Side-chain edits in a minibinder against a DUF6036 domain-containing protein

The target is a bacterial DUF6036 domain-containing protein, and the sequence used here may represent a single domain of it.

Target sequence: MTKEDIINKVKILDLPKGSYIVFGSCPLAVLGIREANDIDLLVSQEIYEKLKKDGWEEIDKGPNDKPLVQDVFEAHNNWNFSSYKPTLKDLLVNAMEVDGITFASLEDVRKWKVASGRPKDVNDIKMIDNYFDII

The binder is a helical miniprotein of 90 residues.

Starting sequence: MTFLEAYNSLSPEKQEEALAIGYGEEEYTPEIYALFAAAVAFEAGLSPEDEEAVIAEYAEIMQENDPSLSVEEYYELIKEKLAERRAENQ

A model of the two together, with the target as the first chain:
């Protein structure tokens, strides 16, 4: 999924401002660094309950990792998967707005990937750092 | 010392070689992550104390991502791969 695909799909959800942020790898895609395969959302508890009531499927991926899944979306009510545990309010402080959709900053994405530490996350950190060096 | 600091201490060529171990894998495997961590620790040329800290940190990261093994089991897996790499480069 490229920038346009991600933005159009998130717009369909019609989520209230301040109730969500697009996190995970999508901020890299919206800035043209690489494509993303999924749209990870961190949402308020109110939105999480609404999506669940609307029929989004809860998947148990482990402790504190029970996203609601629909199509390419994964909606989380927390980000407590590692030592880096940002809240929605924390991420909104530095958020970037692109065509009316709220995305986490690359700085906050980098922090999560450092804590996550998988080879592909470490590779994404290299890509993020290269992006910062160019601009 | 952190794992990221050890990784960043590597030359760009050595960083690329380490990333190649796990690059493009669609499925998570503990062996791939342990080989990656071992490659970073080997190429960084760490003191014994820094090596233990780096491996322990990455073992915790692996366990948080896949709780099927304990932190100690992930630590021992990384140590095993590091020993294998050292033997290959004698």
């Amino acid at each position: 999924m490229t920038k346009e695909d991600i933005i159009n799909k998130v717009k369909i959800l019609d989520l209230p401002k301040g109730s969500y942020i697009v996190f995970g790898s999508c901020p890299l895609a919206v800035l043209g660094i690489r494509e993303a395969n999924d749209i990870d959302l961190l949402v308020s508890q109110e939105i999480y309950e609404k999506l669940k009531k609307d029929g989004w499927e809860e998947i148990d991926k482990g402790p504190n990792d029970k996203p609601l899944v629909q199509d390419v979306f994964e909606a989380h009510n927390n980000w407590n998967f590692s030592s880096y545990k940002p809240t929605l309010k924390d991420l909104l402080v530095n958020a970037m707005e692109v065509d009316g959709i709220t995305f986490a900053s690359l700085e906050d994405v980098r922090k999560w990937k450092v804590a996550s530490g998988r080879p592909k996350d470490v590779n994404d950190i290299k890509m993020i750092d290269n992006y910062f060096d160019i601009i | 010392m952190t794992f990221l600091e050890a990784y960043n201490s590597l030359s760009p060529e050595k960083q690329e070689e380490a990333l190649a171990i796990g690059y493009g894998e669609e499925e998570y495997t503990p062996e791939i992550y342990a080989l990656f961590a071992a490659a970073v620790a080997f190429e960084a040329g760490l003191s014994p104390e820094d090596e233990e800290a780096v491996i322990a940190e990455y073992a915790e990261i692996m366990q948080e991502n896949d709780p099927s093994l304990s932190v100690e089991e992930y630590y021992e897996l990384i140590k095993e791969k590091l020993a294998e790499r050292r033997a290959e480069n004698q």

The site centres on two helical segments of the target, one carrying Val114, Ala115 and Ser116, the other Pro119, Val122, Asn123, Ile125 and Lys126. Gly117 and Arg118 form the turn between them, and a separate loop contributes Phe81 and Ser82.

Every structure and binding effect described here is predicted by computation, not measured. Each step edits the running best, which is initially the starting binder.

1. Phe36→Leu changes a residue in the binder's third helix that rests against the target's Pro119 and Val122. The prediction is that this edit may render the binder far less potent than the running best. No reliable bound arrangement emerges, so the new contacts are unknown. Leucine is also hydrophobic, but it probably cannot cover this patch as a broad, flat ring does. Phe36 stays.

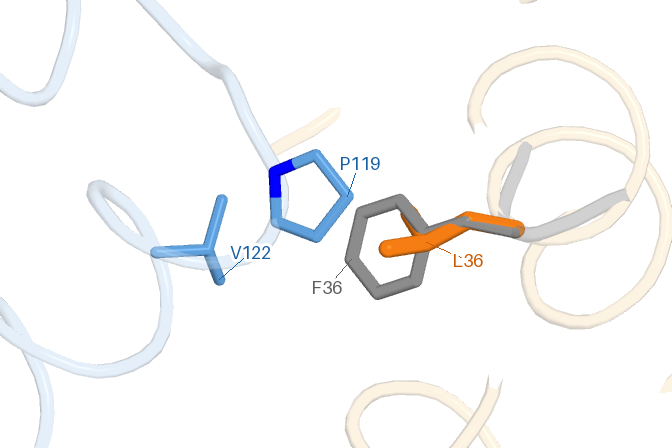
Phe36→Leu, overlaid on the earlier pose, with the old side chain in gray, the new one in orange and the target's Pro119 and Val122 in blue. Dashes in these pictures mark polar contacts in a single prediction; the discussion ignores those that don't recur across predictions.

2. Pro12→Glu alters a position in the second helix with no consistent target contact. Relative to the running best, the variant is predicted to bind better, and Glu12 is carried forward. It only grazes the target's Lys126. Attraction between opposite charges may help, as may removing a proline from a helix.

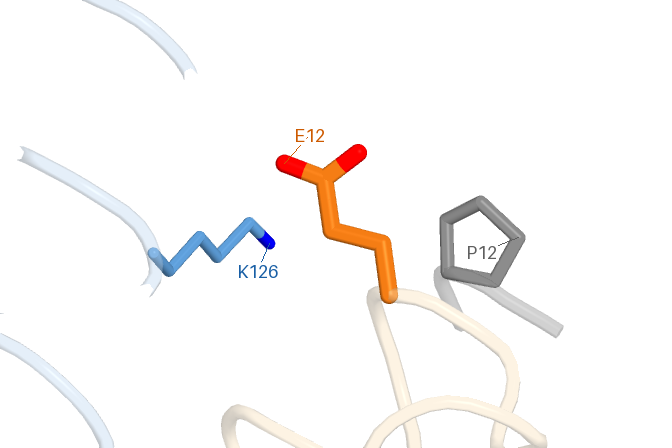
Pro12→Glu beside the target's Lys126.

3. Tyr58→Asn replaces a residue in the fourth helix that hydrogen-bonds to the backbone of the target's Gly117. On this prediction, the edit would make binding much weaker, so tyrosine remains. The variant cannot be placed on the target with confidence. Asparagine can donate a hydrogen bond, but it is probably too short to span the same gap.

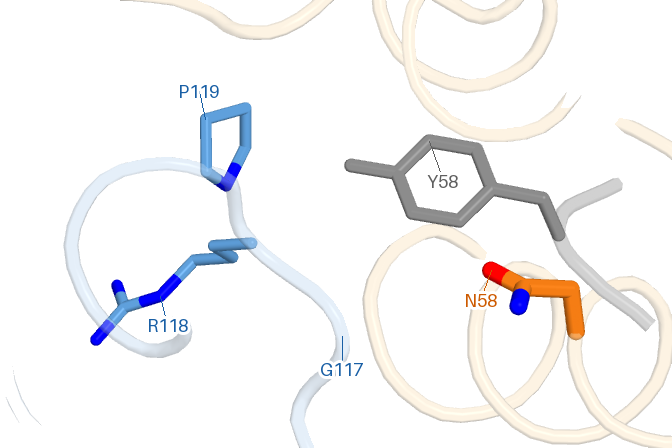
Tyr58→Asn with the target's Gly117, Arg118 and Pro119.

4. Tyr58→Trp/Glu64→Asn changes the same partner of Gly117 together with a glutamate that brushes the target's Phe81 and Ser82. Following these edits, the binder is expected to bind far more weakly, and neither is kept. Its position on the target is uncertain. Tryptophan's bulk and lack of a hydroxyl are plausible causes, although this step cannot separate the two edits.

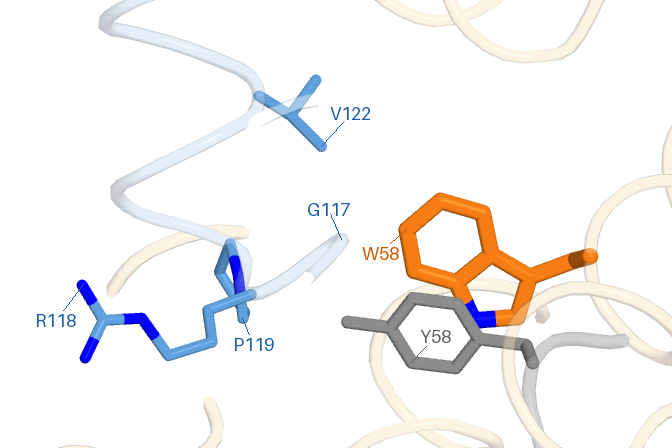
Tyr58→Trp with the target's Gly117, Arg118, Pro119 and Val122.

5. Phe36→Tyr adds a hydroxyl to the ring lying on the target's Pro119 and Val122. This variant is one to drop, with much worse predicted binding. The model finds no dependable placement for it. Burying a hydroxyl without a partner is costly, and together with the leucine result this suggests a snug, nonpolar space that matches phenylalanine.

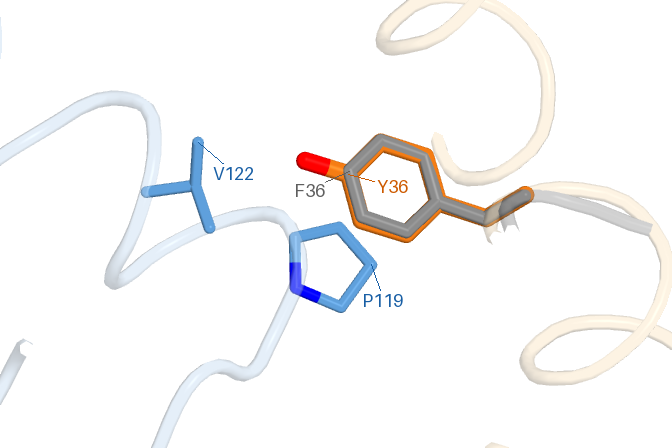
Phe36→Tyr, overlaid on the earlier pose, with the target's Pro119 and Val122.

6. Glu12→Tyr/Asn65→Phe replaces a glutamate that skims the target's Lys126 and an asparagine that hydrogen-bonds to the backbone of the target's Ser116. As modelled, the pair may render the binder far less potent than the running best, and it is set aside. No trustworthy complex results. Phenylalanine's side chain cannot make asparagine's hydrogen bond, and tyrosine lacks glutamate's charge, so either loss could contribute.

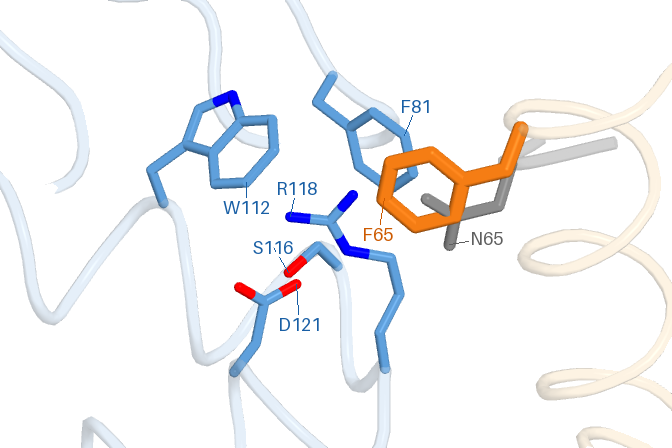
Asn65→Phe among the target's Phe81, Trp112, Ser116, Arg118 and Asp121.

7. Glu12→Lys reverses the charge of the residue just touching the target's Lys126. Relative to the running best, the computed variant probably binds worse, so Glu12 stays. Lysine makes the same marginal contact. The likely difference is electrostatic, since like charges repel even without close packing.

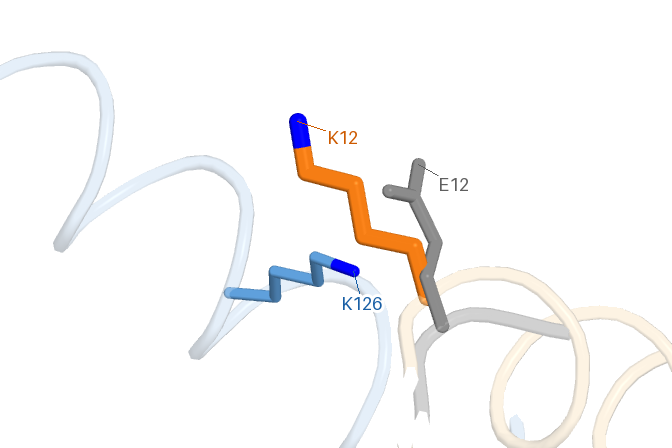
Glu12→Lys beside the target's Lys126.

8. Glu12→Trp puts a large, neutral ring in place of that glutamate near the target's Lys126. On this prediction, the edit would make binding weaker, and it is not adopted. Despite its size, tryptophan also only brushes Lys126. The single edits at this position suggest that negative charge is more useful here than added surface.

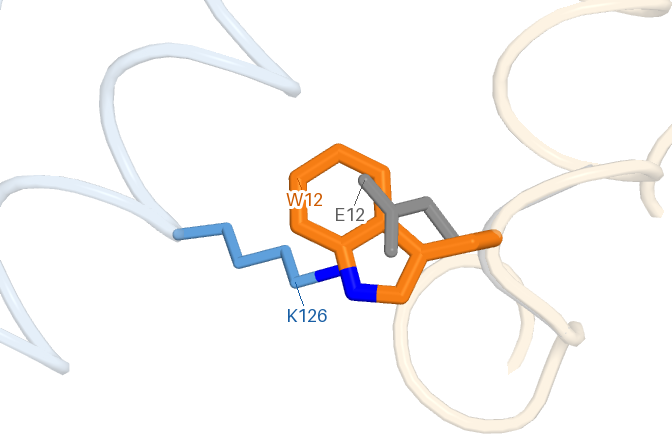
Glu12→Trp near the target's Lys126, with the old binder overlaid on the new pose.

9. Tyr7→Phe removes the hydroxyl from a ring in the first helix that sits against the target's Val122. Following this edit, the binder is predicted to bind much more strongly, and the variant becomes the running best. Phe7 still meets Val122. Elsewhere, the binder's Leu19 now reaches that valine too, and its Glu64 gains a hydrogen bond to the target's Ser82. A wholly nonpolar ring may settle more easily beside valine and improve the seating of the whole binder.

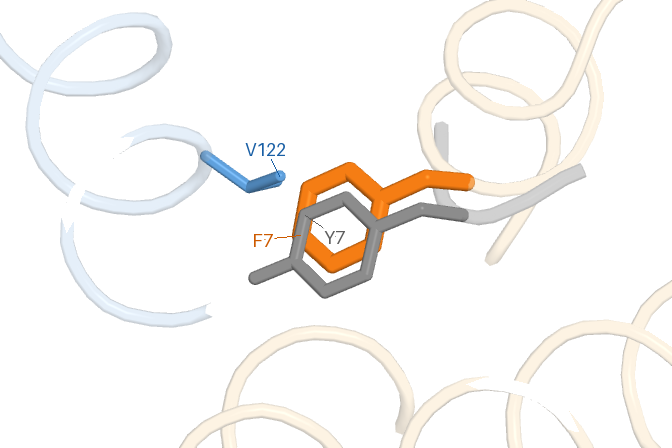
Tyr7→Phe against the target's Val122.

10. Glu12→Asp/Leu19→Ser shortens both the acid near the target's Lys126 and a leucine that covers the target's Val122 and Asn123. The variant is dropped, as its computed binding is far worse. Asp12 forms a salt bridge with Lys126, while Ser19 retains only Asn123. The binder's Phe3, Phe7 and Gln15 gain contacts, but its Tyr33, Ile61 and Glu64 lose the target's Pro119, Gly117 and Phe81, respectively. Lost hydrophobic packing may outweigh the salt bridge, though neither edit is tested alone.

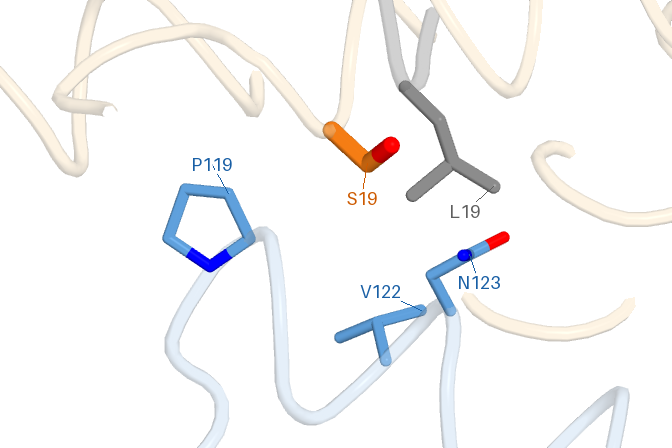
Leu19→Ser with the target's Pro119, Val122 and Asn123.

11. Glu64→Asn changes a residue that now leans on the target's Phe81 and hydrogen-bonds to both the backbone and side chain of Ser82. In the model, this edit may leave the binder about as potent as the running best, which keeps Glu64. Asn64 scarcely reaches either target residue. Those hydrogen bonds may be worth little because water competes for them. The result also points toward tryptophan as the main problem in step 4.

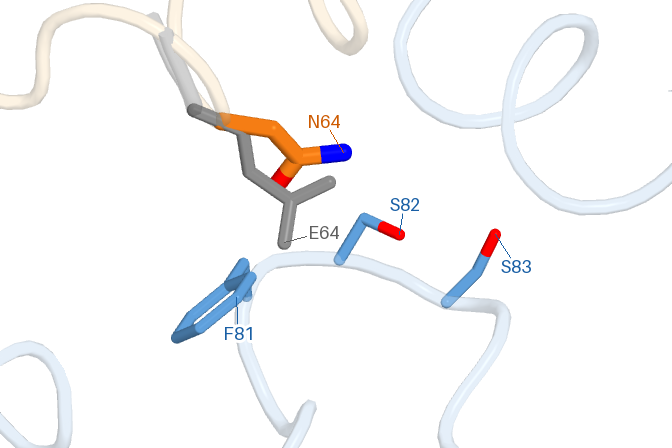
Glu64→Asn beside the target's Phe81, Ser82 and Ser83.

12. Leu4→Pro replaces a leucine in the first helix that contacts the target's Ile125. Relative to the running best, the variant is expected to bind far worse, and Leu4 is retained. The binder adopts a different pose, with Pro4 lightly touching the target's Ser82, Ala115 and Ser116. Proline lacks leucine's reach and constrains the backbone, either of which could unseat this helix.

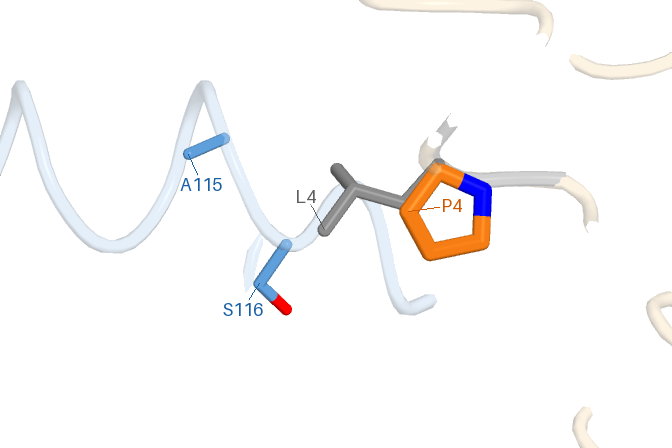
Leu4→Pro near the target's Ala115 and Ser116, with the old binder overlaid on the new pose.

13. Phe7→Ile/Glu64→Met alters the ring on the target's Val122 and the glutamate that engages the target's Phe81 and Ser82. On this prediction, the pair would make binding much weaker, so both are discarded. Ile7 still touches Val122 and Met64 rests on Ser82 without hydrogen bonds, while the binder's Leu19 loses Asn123 and its Phe36 loses Val122. Since position 64 tolerates asparagine, the missing ring is the likelier cause, but methionine may also contribute.

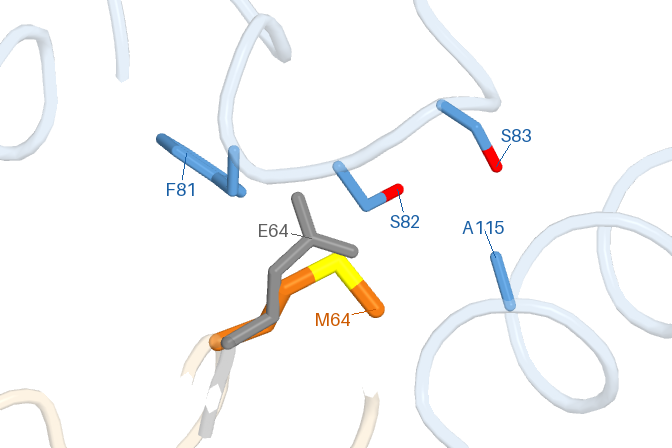
Glu64→Met with the target's Phe81, Ser82, Ser83 and Ala115.

14. Leu4→Phe enlarges the side chain lying against the target's Ile125. Following this edit, the modelled binder binds far more weakly, and leucine stays. Phe4 touches the target's Val122, Ile125 and Lys126, so the contacts alone do not explain the loss. The ring might crowd its neighbours around Val122.

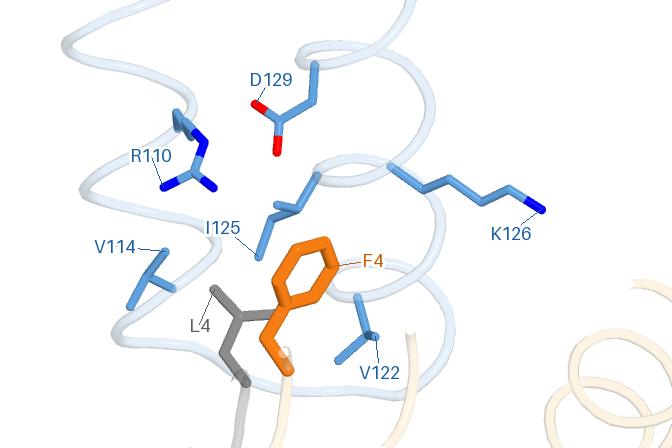
Leu4→Phe among the target's Arg110, Val114, Val122, Ile125, Lys126 and Asp129.

15. Ile61→Lys/Arg86→Lys changes an isoleucine resting on the target's Gly117 and a fifth-helix arginine with no lasting target contact. The variant brings neither clear gain nor clear loss in predicted binding, and the running best stands. Lys61 hydrogen-bonds to the backbone of the target's Val114 and Ala115, while Lys86 remains unengaged. The binder's Asn65 gains a hydrogen bond to Ser116, but its Glu64 loses Phe81 and the Ser82 backbone. These changes may roughly cancel.

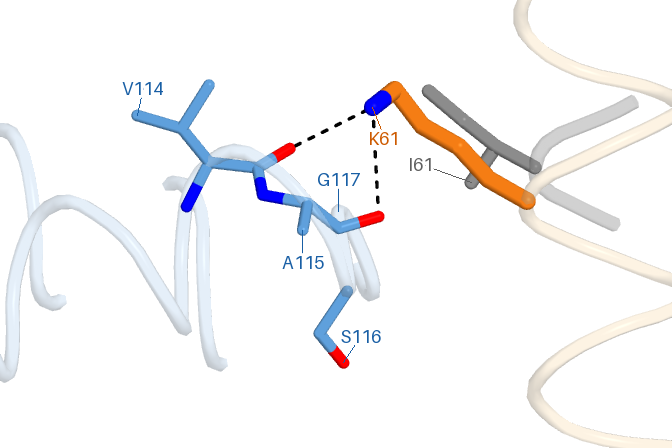
Ile61→Lys with the target's Val114, Ala115, Ser116 and Gly117.

16. Tyr58→Leu substitutes an aliphatic side chain for the one bonded to the backbone of the target's Gly117. By computation, this edit may render the binder far less potent than the running best, and it is rejected. Leu58 makes no persistent contact with the target. Hydrophobic character alone apparently cannot replace tyrosine's length and hydroxyl.

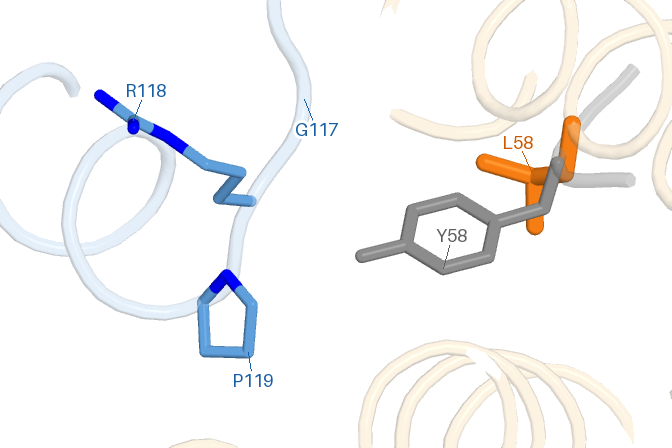
Tyr58→Leu with the target's Gly117, Arg118 and Pro119.

17. Tyr58→Gln exchanges the same hydrogen-bonding partner of the target's Gly117 for a flexible amide. Relative to the running best, the variant is predicted to bind far worse, so Tyr58 remains. Gln58 only grazes Gly117, and the binder's Leu19, Tyr33 and Ile61 lose the target's Val122, Pro119 and Gly117, respectively. All the replacements tried here are consistent with a need for a rigid ring that holds a donor at just the right distance.

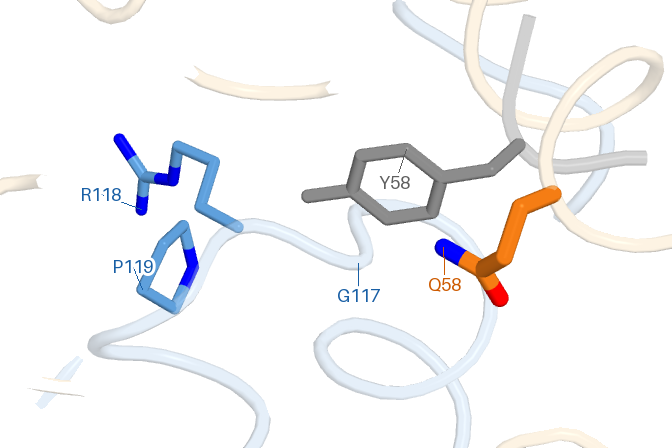
Tyr58→Gln with the target's Gly117, Arg118 and Pro119.

18. Tyr23→Glu/Met62→Ala changes a loop residue and a fourth-helix residue, neither in regular contact with the target. On this prediction, the pair would make binding stronger, and both edits are kept. Neither new side chain engages the target, so contacts do not explain the gain, and neither edit can be credited alone. An effect on the binder's shape or overall charge is possible.

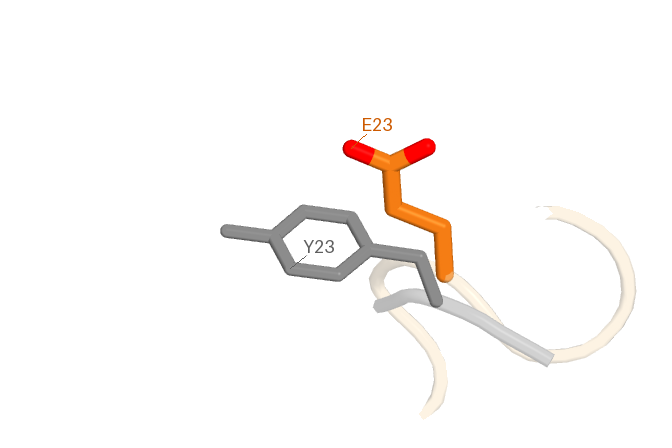
Tyr23→Glu, with no target residue near enough to be drawn.

The best design overall comes from step 18 and carries Tyr7→Phe/Pro12→Glu/Tyr23→Glu/Met62→Ala. Its interface is modelled with confidence, and it is predicted to bind far better than the starting binder.

Final sequence: MTFLEAFNSLSEEKQEEALAIGEGEEEYTPEIYALFAAAVAFEAGLSPEDEEAVIAEYAEIAQENDPSLSVEEYYELIKEKLAERRAENQ

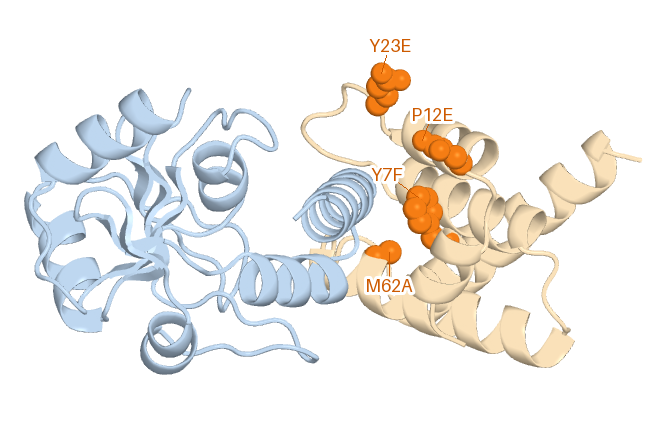
The final complex, with the target in pale blue, the binder in pale orange and the side chains that differ from the start as orange spheres.

The predictions favor a binder that covers the target's Pro119, Val122 and Ile125 with closely fitted nonpolar side chains: phenylalanine at binder positions 7 and 36, leucine at 4 and probably leucine at 19. They also favor Tyr58 as the hydrogen-bond donor to the backbone of the target's Gly117. The binder's Asn65 bonds to the neighbouring Ser116 backbone, and its Tyr28 and Tyr33 lie over the target's Arg118 and Pro119, although their individual worth is untested.

At the rim, glutamate is the preferred residue at binder position 12, near the target's Lys126, which the binder's Gln15 and Glu16 engage directly in the final model. Binder positions 61 and 64 appear more tolerant. The changes to avoid, on these predictions, are a hydroxyl on ring 7 or 36, a smaller side chain at 36, proline or phenylalanine at 4, lysine or tryptophan at 12, and the loss of tyrosine at 58.